Designing a minibinder for 7,8-dihydroneopterin aldolase

The binder covers a patch of 7,8-dihydroneopterin aldolase from Actinomycetota made of a short helix, neighbouring strands and loops, where hydrophobic side chains lie among charged ones. All structures and effects on binding here come from computation, not experiment.

Target sequence: MSDEVRVHVRGLEVFGRHGVLAEETALGQRFVVDLTVCLTECPGVGTDDIADTLDYARLADEVAAIVAGAPSRLLEHLAGRIADHVLDEPRAAWTEVTVRKPHVALPHTVGETAVTLRRGARG

Starting binder, 90 residues: SEYEELAEELFKKIEELLKLLKELASFDDIDLTKEEAILFYFAQNYYSNVTEEDREHWDVEDIEEAIEIVEAQRKAVEKKIREFKEAKKQ

Here is the predicted structure of the unmutated complex.
Amino acid sequence: MSDEVRVHVRGLEVFGRHGVLAEETALGQRFVVDLTVCLTECPGVGTDDIADTLDYARLADEVAAIVAGAPSRLLEHLAGRIADHVLDEPRAAWTEVTVRKPHVALPHTVGETAVTLRRGARG
Amino acid sequence: SEYEELAEELFKKIEELLKLLKELASFDDIDLTKEEAILFYFAQNYYSNVTEEDREHWDVEDIEEAIEIVEAQRKAVEKKIREFKEAKKQ
Repeated sequence: MSDEVRVHVRGLEVFGRHGVLAEETALGQRFVVDLTVCLTECPGVGTDDIADTLDYARLADEVAAIVAGAPSRLLEHLAGRIADHVLDEPRAAWTEVTVRKPHVALPHTVGETAVTLRRGARG
Repeated sequence: SEYEELAEELFKKIEELLKLLKELASFDDIDLTKEEAILFYFAQNYYSNVTEEDREHWDVEDIEEAIEIVEAQRKAVEKKIREFKEAKKQ
């Protein structure tokens, strides 16, 4: 029997230039990422060694770099890029990525729009 | 500085665009298109949502590009206002 370990990064706020509107890509806006990574194994439970777990500080930095980098038109595409990066971790069984857009330009009063993508490792 | 002058110009042009969108929306027998309503919402909310921290991400080229975009939008709205007024005279 093994532990199930999920590593979370929640509320990661990053400035990016994603969107379909020219104004969005030119000026940018803040995005918020929530991320869960389920590990196939986590020896760090026993060893108390950061080398034996998924370092969430490093993960947050890497995800922030993706969001701050090359723009995507769709939140789904951005979430997919994040998920693909996260799944490069050999111990990742699956990840769930939510990208939130708190200041969306819609002809309605909307607090935010968001996309959640869950993707499993293929081995 | 050039950055500060361009940033002030950008916000002034956004304000001018917003004034024209308010004028367009004020006509009794006009409905804004979805694109115009989105533009109105963007122009109105940009002043209230842009922080000093957000502006730190802009370089001069970003601001110059945004000015071009806003100016093109302003011209399109102004043209629609002019055409609407001419149609009312006839």

Each variant carries mutations in the binder and is compared with the parent sequence, the best design so far.

1. Q: What do Leu39 to Glu in helix 2 and Asp62 to Arg in helix 3 do? A: The variant scores level with the parent sequence, which stays. Position 39 loses a marginal contact with target Glu23. Arg62 gives up a salt bridge to target Arg17 but hydrogen-bonds to the Thr25 backbone and meets Ala26, which may compensate.

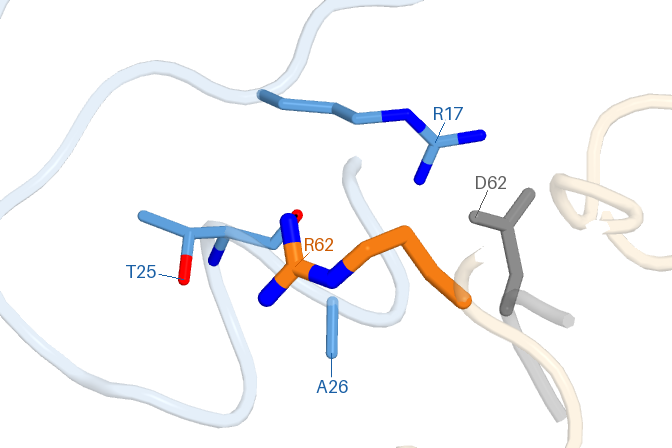
Asp62 to Arg, with the old side chain gray, the new one orange, and target Arg17, Thr25 and Ala26 blue. Each close-up shows one of several predicted models, with close polar atoms joined by dashes; the text follows the consensus of the predictions, so the two can differ.

2. Q: What about Tyr41 to Trp in helix 2 with Ala66 to Glu in helix 3? A: The pair brings a large predicted loss and is dropped. Tyr41 grazes the target loop around Leu106, and Ala66 rests against target Leu27. Burying a charge there could be costly, but the variant has no reliable pose to check.

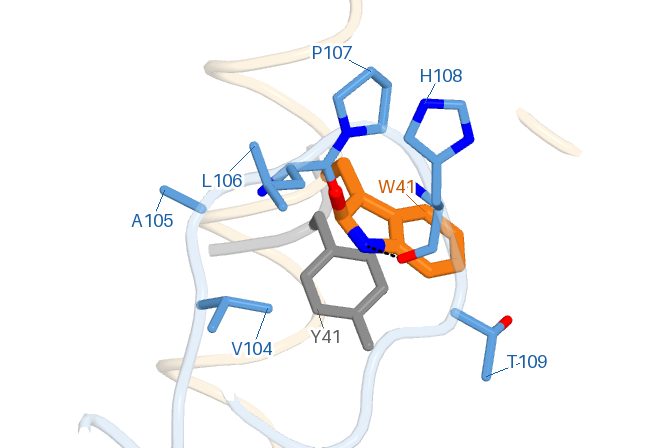
Tyr41 to Trp beside target Val104 through Thr109.

3. Q: How do Tyr41 to Ala and Phe42 to Met, both in helix 2, fare? A: Predicted binding is essentially unchanged, so the parent sequence stays. Ala41 reaches target Ala105. Met42 keeps the ring's contacts with target Glu23 and Ala105 and adds Glu24 and Leu27, while binder His57 leaves target Phe15 and Arg17. These changes may cancel.

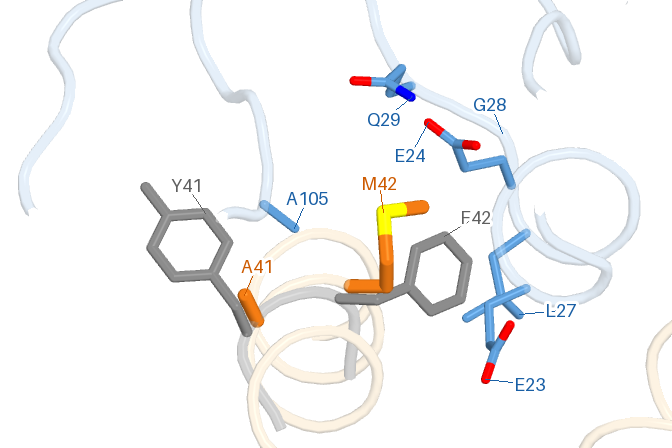
Phe42 to Met and Tyr41 to Ala near target Glu23, Leu27 and Ala105, with the old binder laid onto the new pose.

4. Q: What follows from Leu10 to Arg in helix 1 with Tyr41 to Leu? A: The variant scores below the parent sequence and is discarded. Leu10 brushes target Leu27, an unlikely partner for a charge, but the model cannot place this binder confidently, so the cause stays open.

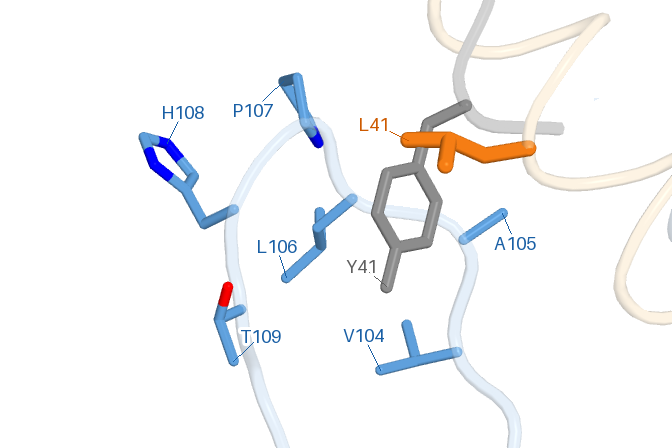
Tyr41 to Leu beside target Val104 through Thr109.

5. Q: And Leu10 to Pro with Tyr41 to Trp? A: This pair is predicted to weaken binding and is not kept. Proline may disrupt helix 1, though the pose is too uncertain to tell which mutation matters.

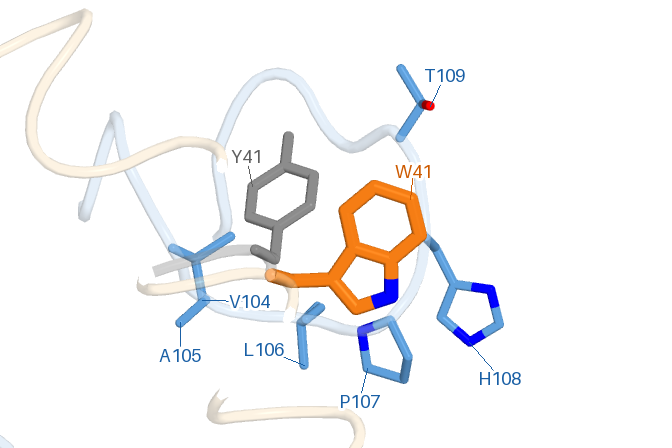
Tyr41 to Trp near target Ala105, Leu106 and Pro107.

6. Q: What happens with Tyr41 to Asn and, in helix 3, Ile69 to Lys? A: A predicted loss leaves the parent sequence in place. Ile69 lies against target Ala22 and Glu23, and lysine may replace that packing poorly. No dependable pose is available to test this.

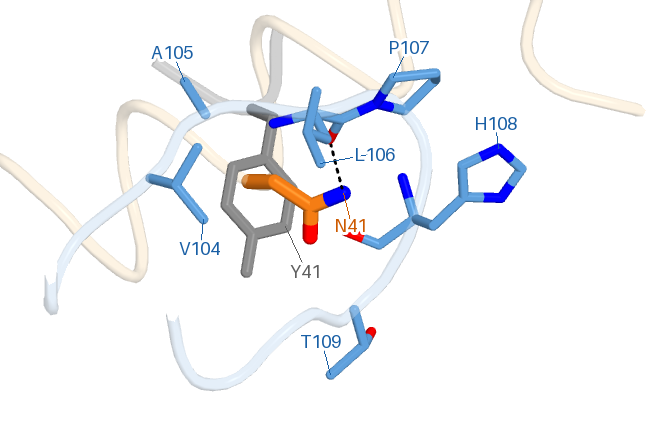
Tyr41 to Asn alongside target Val104 through Thr109.

7. Q: What do Asp62 to Glu and Gln73 to Arg, both in helix 3, do? A: They are predicted to strengthen binding, and the variant becomes the parent sequence. The longer Glu62 keeps the salt bridge to target Arg17 and also packs against it. Arg73 turns a hydrogen bond with target Glu23 into a salt bridge. Charge pairing plausibly helps, but the pose also shifts, and neither mutation is isolated.

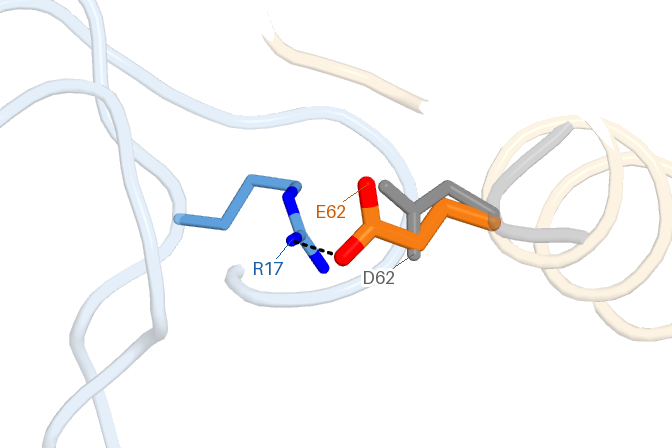
Asp62 to Glu at target Arg17, with the old binder laid onto the new pose.

8. Q: How does Ala43 to Gln in helix 2 fare? A: It is predicted to impair binding and is set aside. Ala43 just reaches target Leu27, whereas glutamine finds no lasting partner. The binder shifts, and its Phe42 loses target Glu24, suggesting that the larger side chain disturbs how the helix sits.

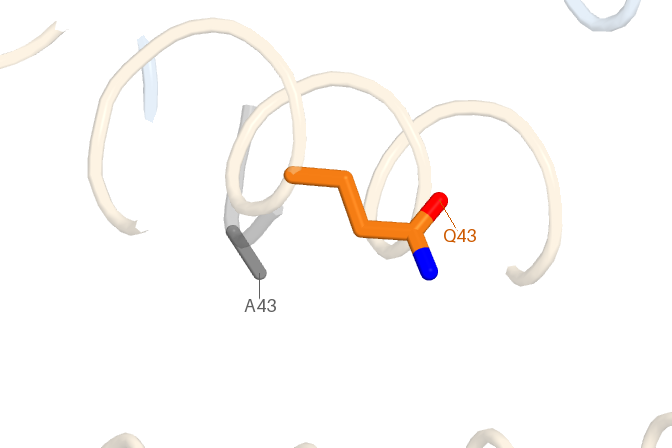
Ala43 to Gln, with the old binder laid onto the new pose and no target residue close enough to draw.

9. Q: What about Ala43 to Ser with Val50 to Tyr in the following loop? A: The variant scores below the parent sequence, which is retained. Tyr50 keeps valine's contact with target Phe15 and adds Gln29, but Ser43 loses its light touch on target Leu27. With the glutamine result, this hints that position 43 prefers a nonpolar residue, although Tyr50 may contribute.

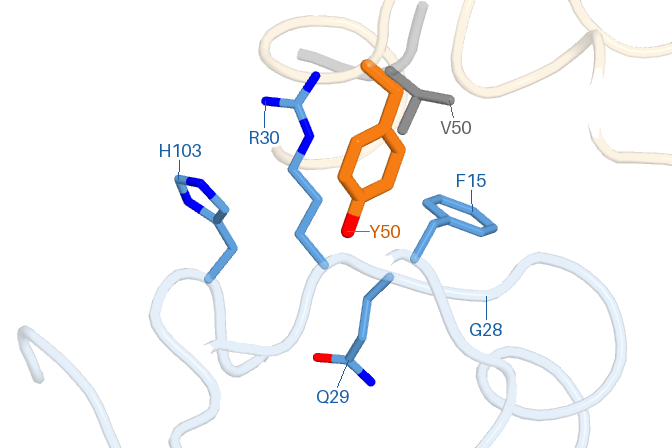
Val50 to Tyr near target Phe15 and Gln29, with the old binder laid onto the new pose.

10. Q: What comes of Glu65 to Trp and Ile69 to Leu in helix 3? A: A predicted gain makes this the new parent sequence. Trp65 meets target Ala26, where Glu65 has no stable contact in the current pose. Leu69 covers target Ala22 as well as isoleucine's partner, Ala26. Fuller coverage of these small nonpolar residues may explain the result.

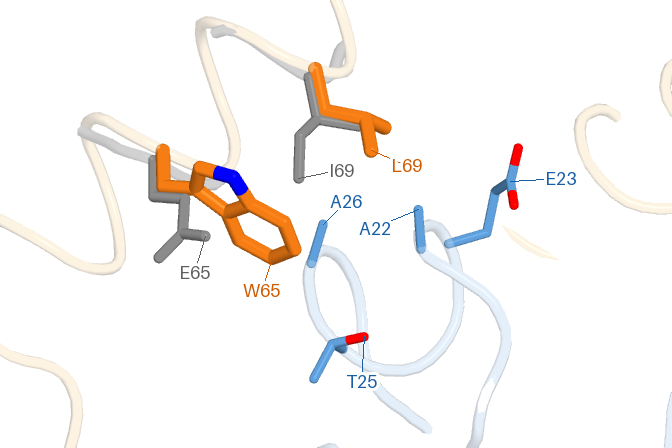
Ile69 to Leu and Glu65 to Trp near target Ala22 and Ala26.

11. Q: What does Tyr41 to Gln do alone? A: It is predicted to improve binding and is carried forward. In the parent sequence, Tyr41 now touches target His103 and Ala105 and hydrogen-bonds to the His103 backbone. Gln41 keeps only Ala105, but binder Ala37 gains target Pro107, and binder Ile38 gains target Ala105 and Leu106. Glutamine may let helix 2 settle against this loop.

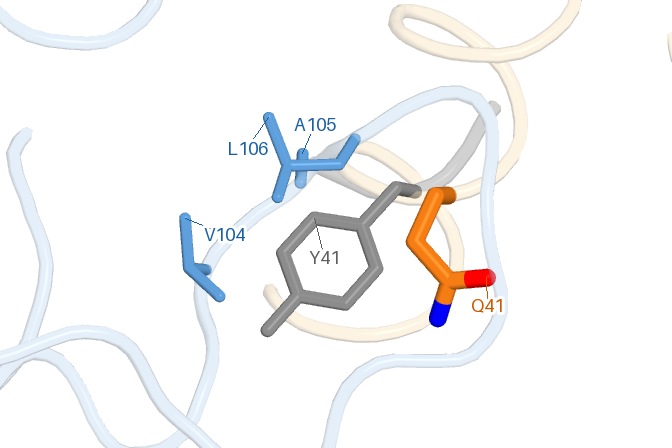
Tyr41 to Gln near target Val104, Ala105 and Leu106, with the old binder laid onto the new pose.

12. Q: How do Ile38 to Leu in helix 2 and Trp58 to Phe in the loop fare? A: The variant scores far below the parent sequence and is dropped. Of isoleucine's target partners, Ala105, Leu106 and Pro107, Leu38 retains only Leu106. Phe58 still meets target Phe15, Arg17 and Leu27, though with a smaller ring. Either change in shape could loosen the fit.

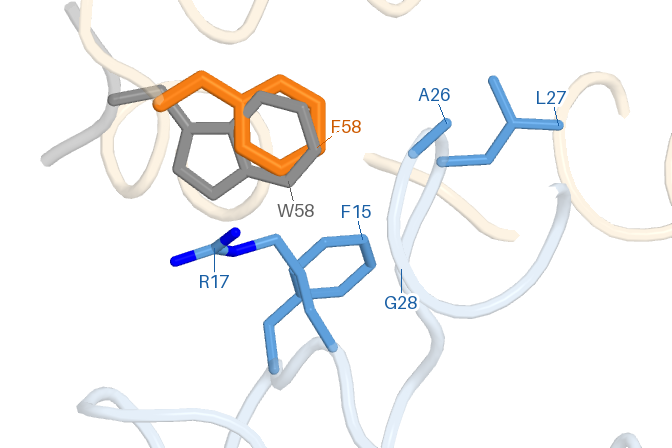
Trp58 to Phe near target Phe15, Arg17 and Leu27.

13. Q: What about Gln41 to Ile with Phe42 to Leu? A: The predicted loss is large, and neither is kept. Ile41 still touches target Ala105, but Leu42 trades that residue for target Gln29. Binder Ala37 and Ile38 both lose target Pro107, suggesting a poorer hold on that loop.

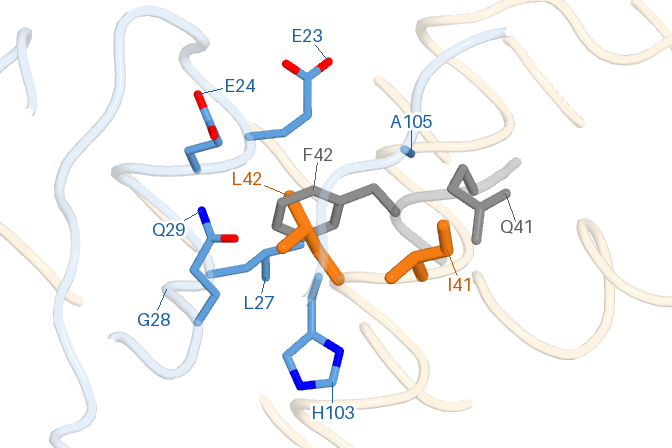
Phe42 to Leu and Gln41 to Ile near target Leu27, Gln29 and Ala105.

14. Q: What is the effect of Arg55 to Gln in the binder's loop? A: It is predicted to weaken binding greatly, so Arg55 stays. Arginine only skims target Phe15, and glutamine makes no consistent contact. Binder Ala37 loses target Pro107 and binder Leu69 loses target Leu27, but these changes hardly explain so large an effect.

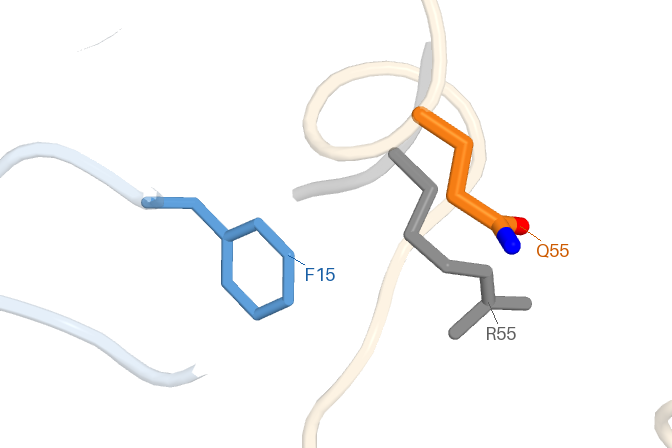
Arg55 to Gln near target Phe15.

15. Q: What do Asn49 to Gln, ending helix 2, and Trp58 to Tyr do? A: Together they score below the parent sequence and are discarded. Gln49 preserves the hydrogen bonds to target Arg30 and His103. Tyr58 gains one to the target Leu27 backbone but loses Phe15 and Arg17. As with phenylalanine, a smaller ring may fill this site less well.

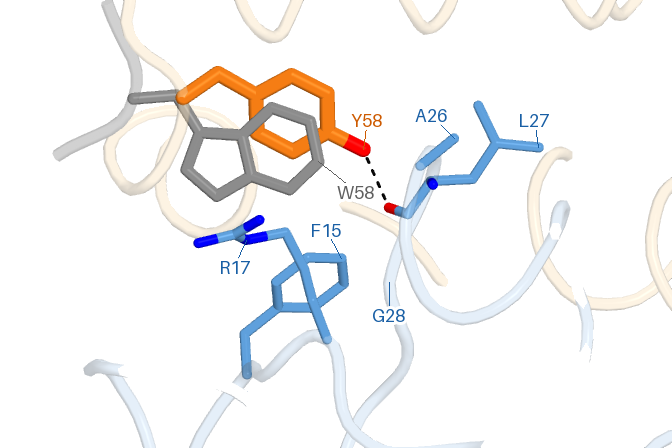
Trp58 to Tyr beside target Phe15, Arg17 and Leu27.

16. Q: What follows from Trp65 to Glu with Ala66 to Pro? A: The pair is predicted to improve binding and is adopted. Trp65 has by now drifted off the target, and the restored Glu65 touches target Ala26. Pro66 sits against target Ala26 and Leu27, which alanine only grazes. Its compact ring may suit this nonpolar spot, though the credit cannot be divided.

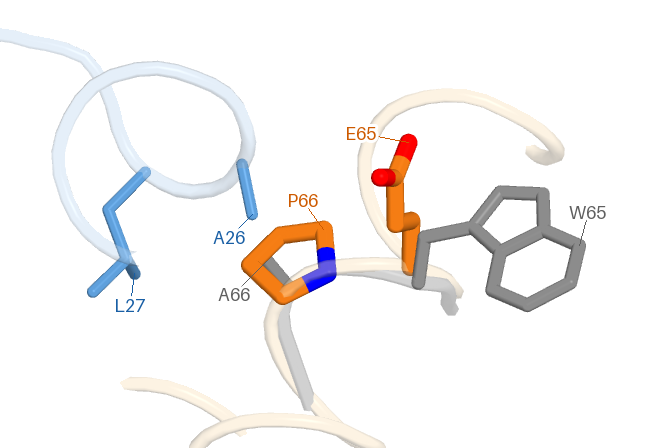
Ala66 to Pro and Trp65 to Glu at target Ala26 and Leu27.

Variant 16 is the best overall and scores far above the start, with a confidently predicted interface. It carries Gln41, Glu62, Pro66, Leu69 and Arg73.

Final binder: SEYEELAEELFKKIEELLKLLKELASFDDIDLTKEEAILFQFAQNYYSNVTEEDREHWDVEEIEEPIELVEARRKAVEKKIREFKEAKKQ

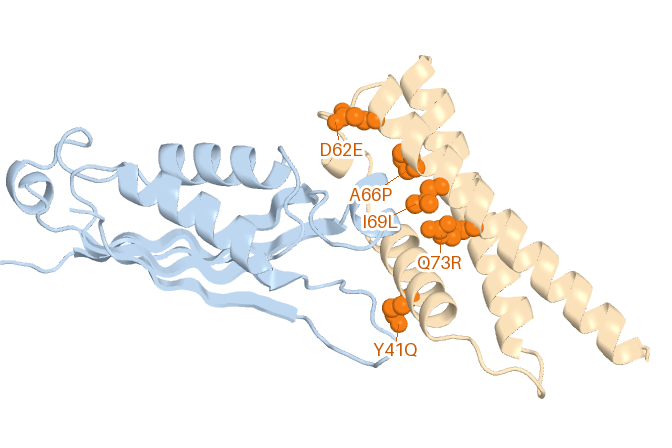
The final complex, with the target pale blue, the binder pale orange and side chains that differ from the start as orange spheres.

The predictions favor a nonpolar cover for target Leu27, supplied by binder Leu10, Phe42, Tyr46, Trp58, Pro66 and Val70, with Leu69 on target Ala22. Position 58 appears to suit a large aromatic ring that also reaches target Phe15 and Arg17. Against target Ala105 through Pro107, the favored binder combination is small Ala37, branched Ile38 and polar Gln41.

Around this core, the models favor complementary charges: binder Asp54 with target Arg30, binder Glu62 with target Arg17, and binder Arg73 with target Glu23. Binder Asn45 and Asn49 add hydrogen bonds to target His103.

The clearest changes to avoid are glutamine at binder positions 43 and 55. Judging only from paired mutations, the predictions also disfavor charges at 10, 66 and 69, leucine at 38 or 42, and smaller rings at 58.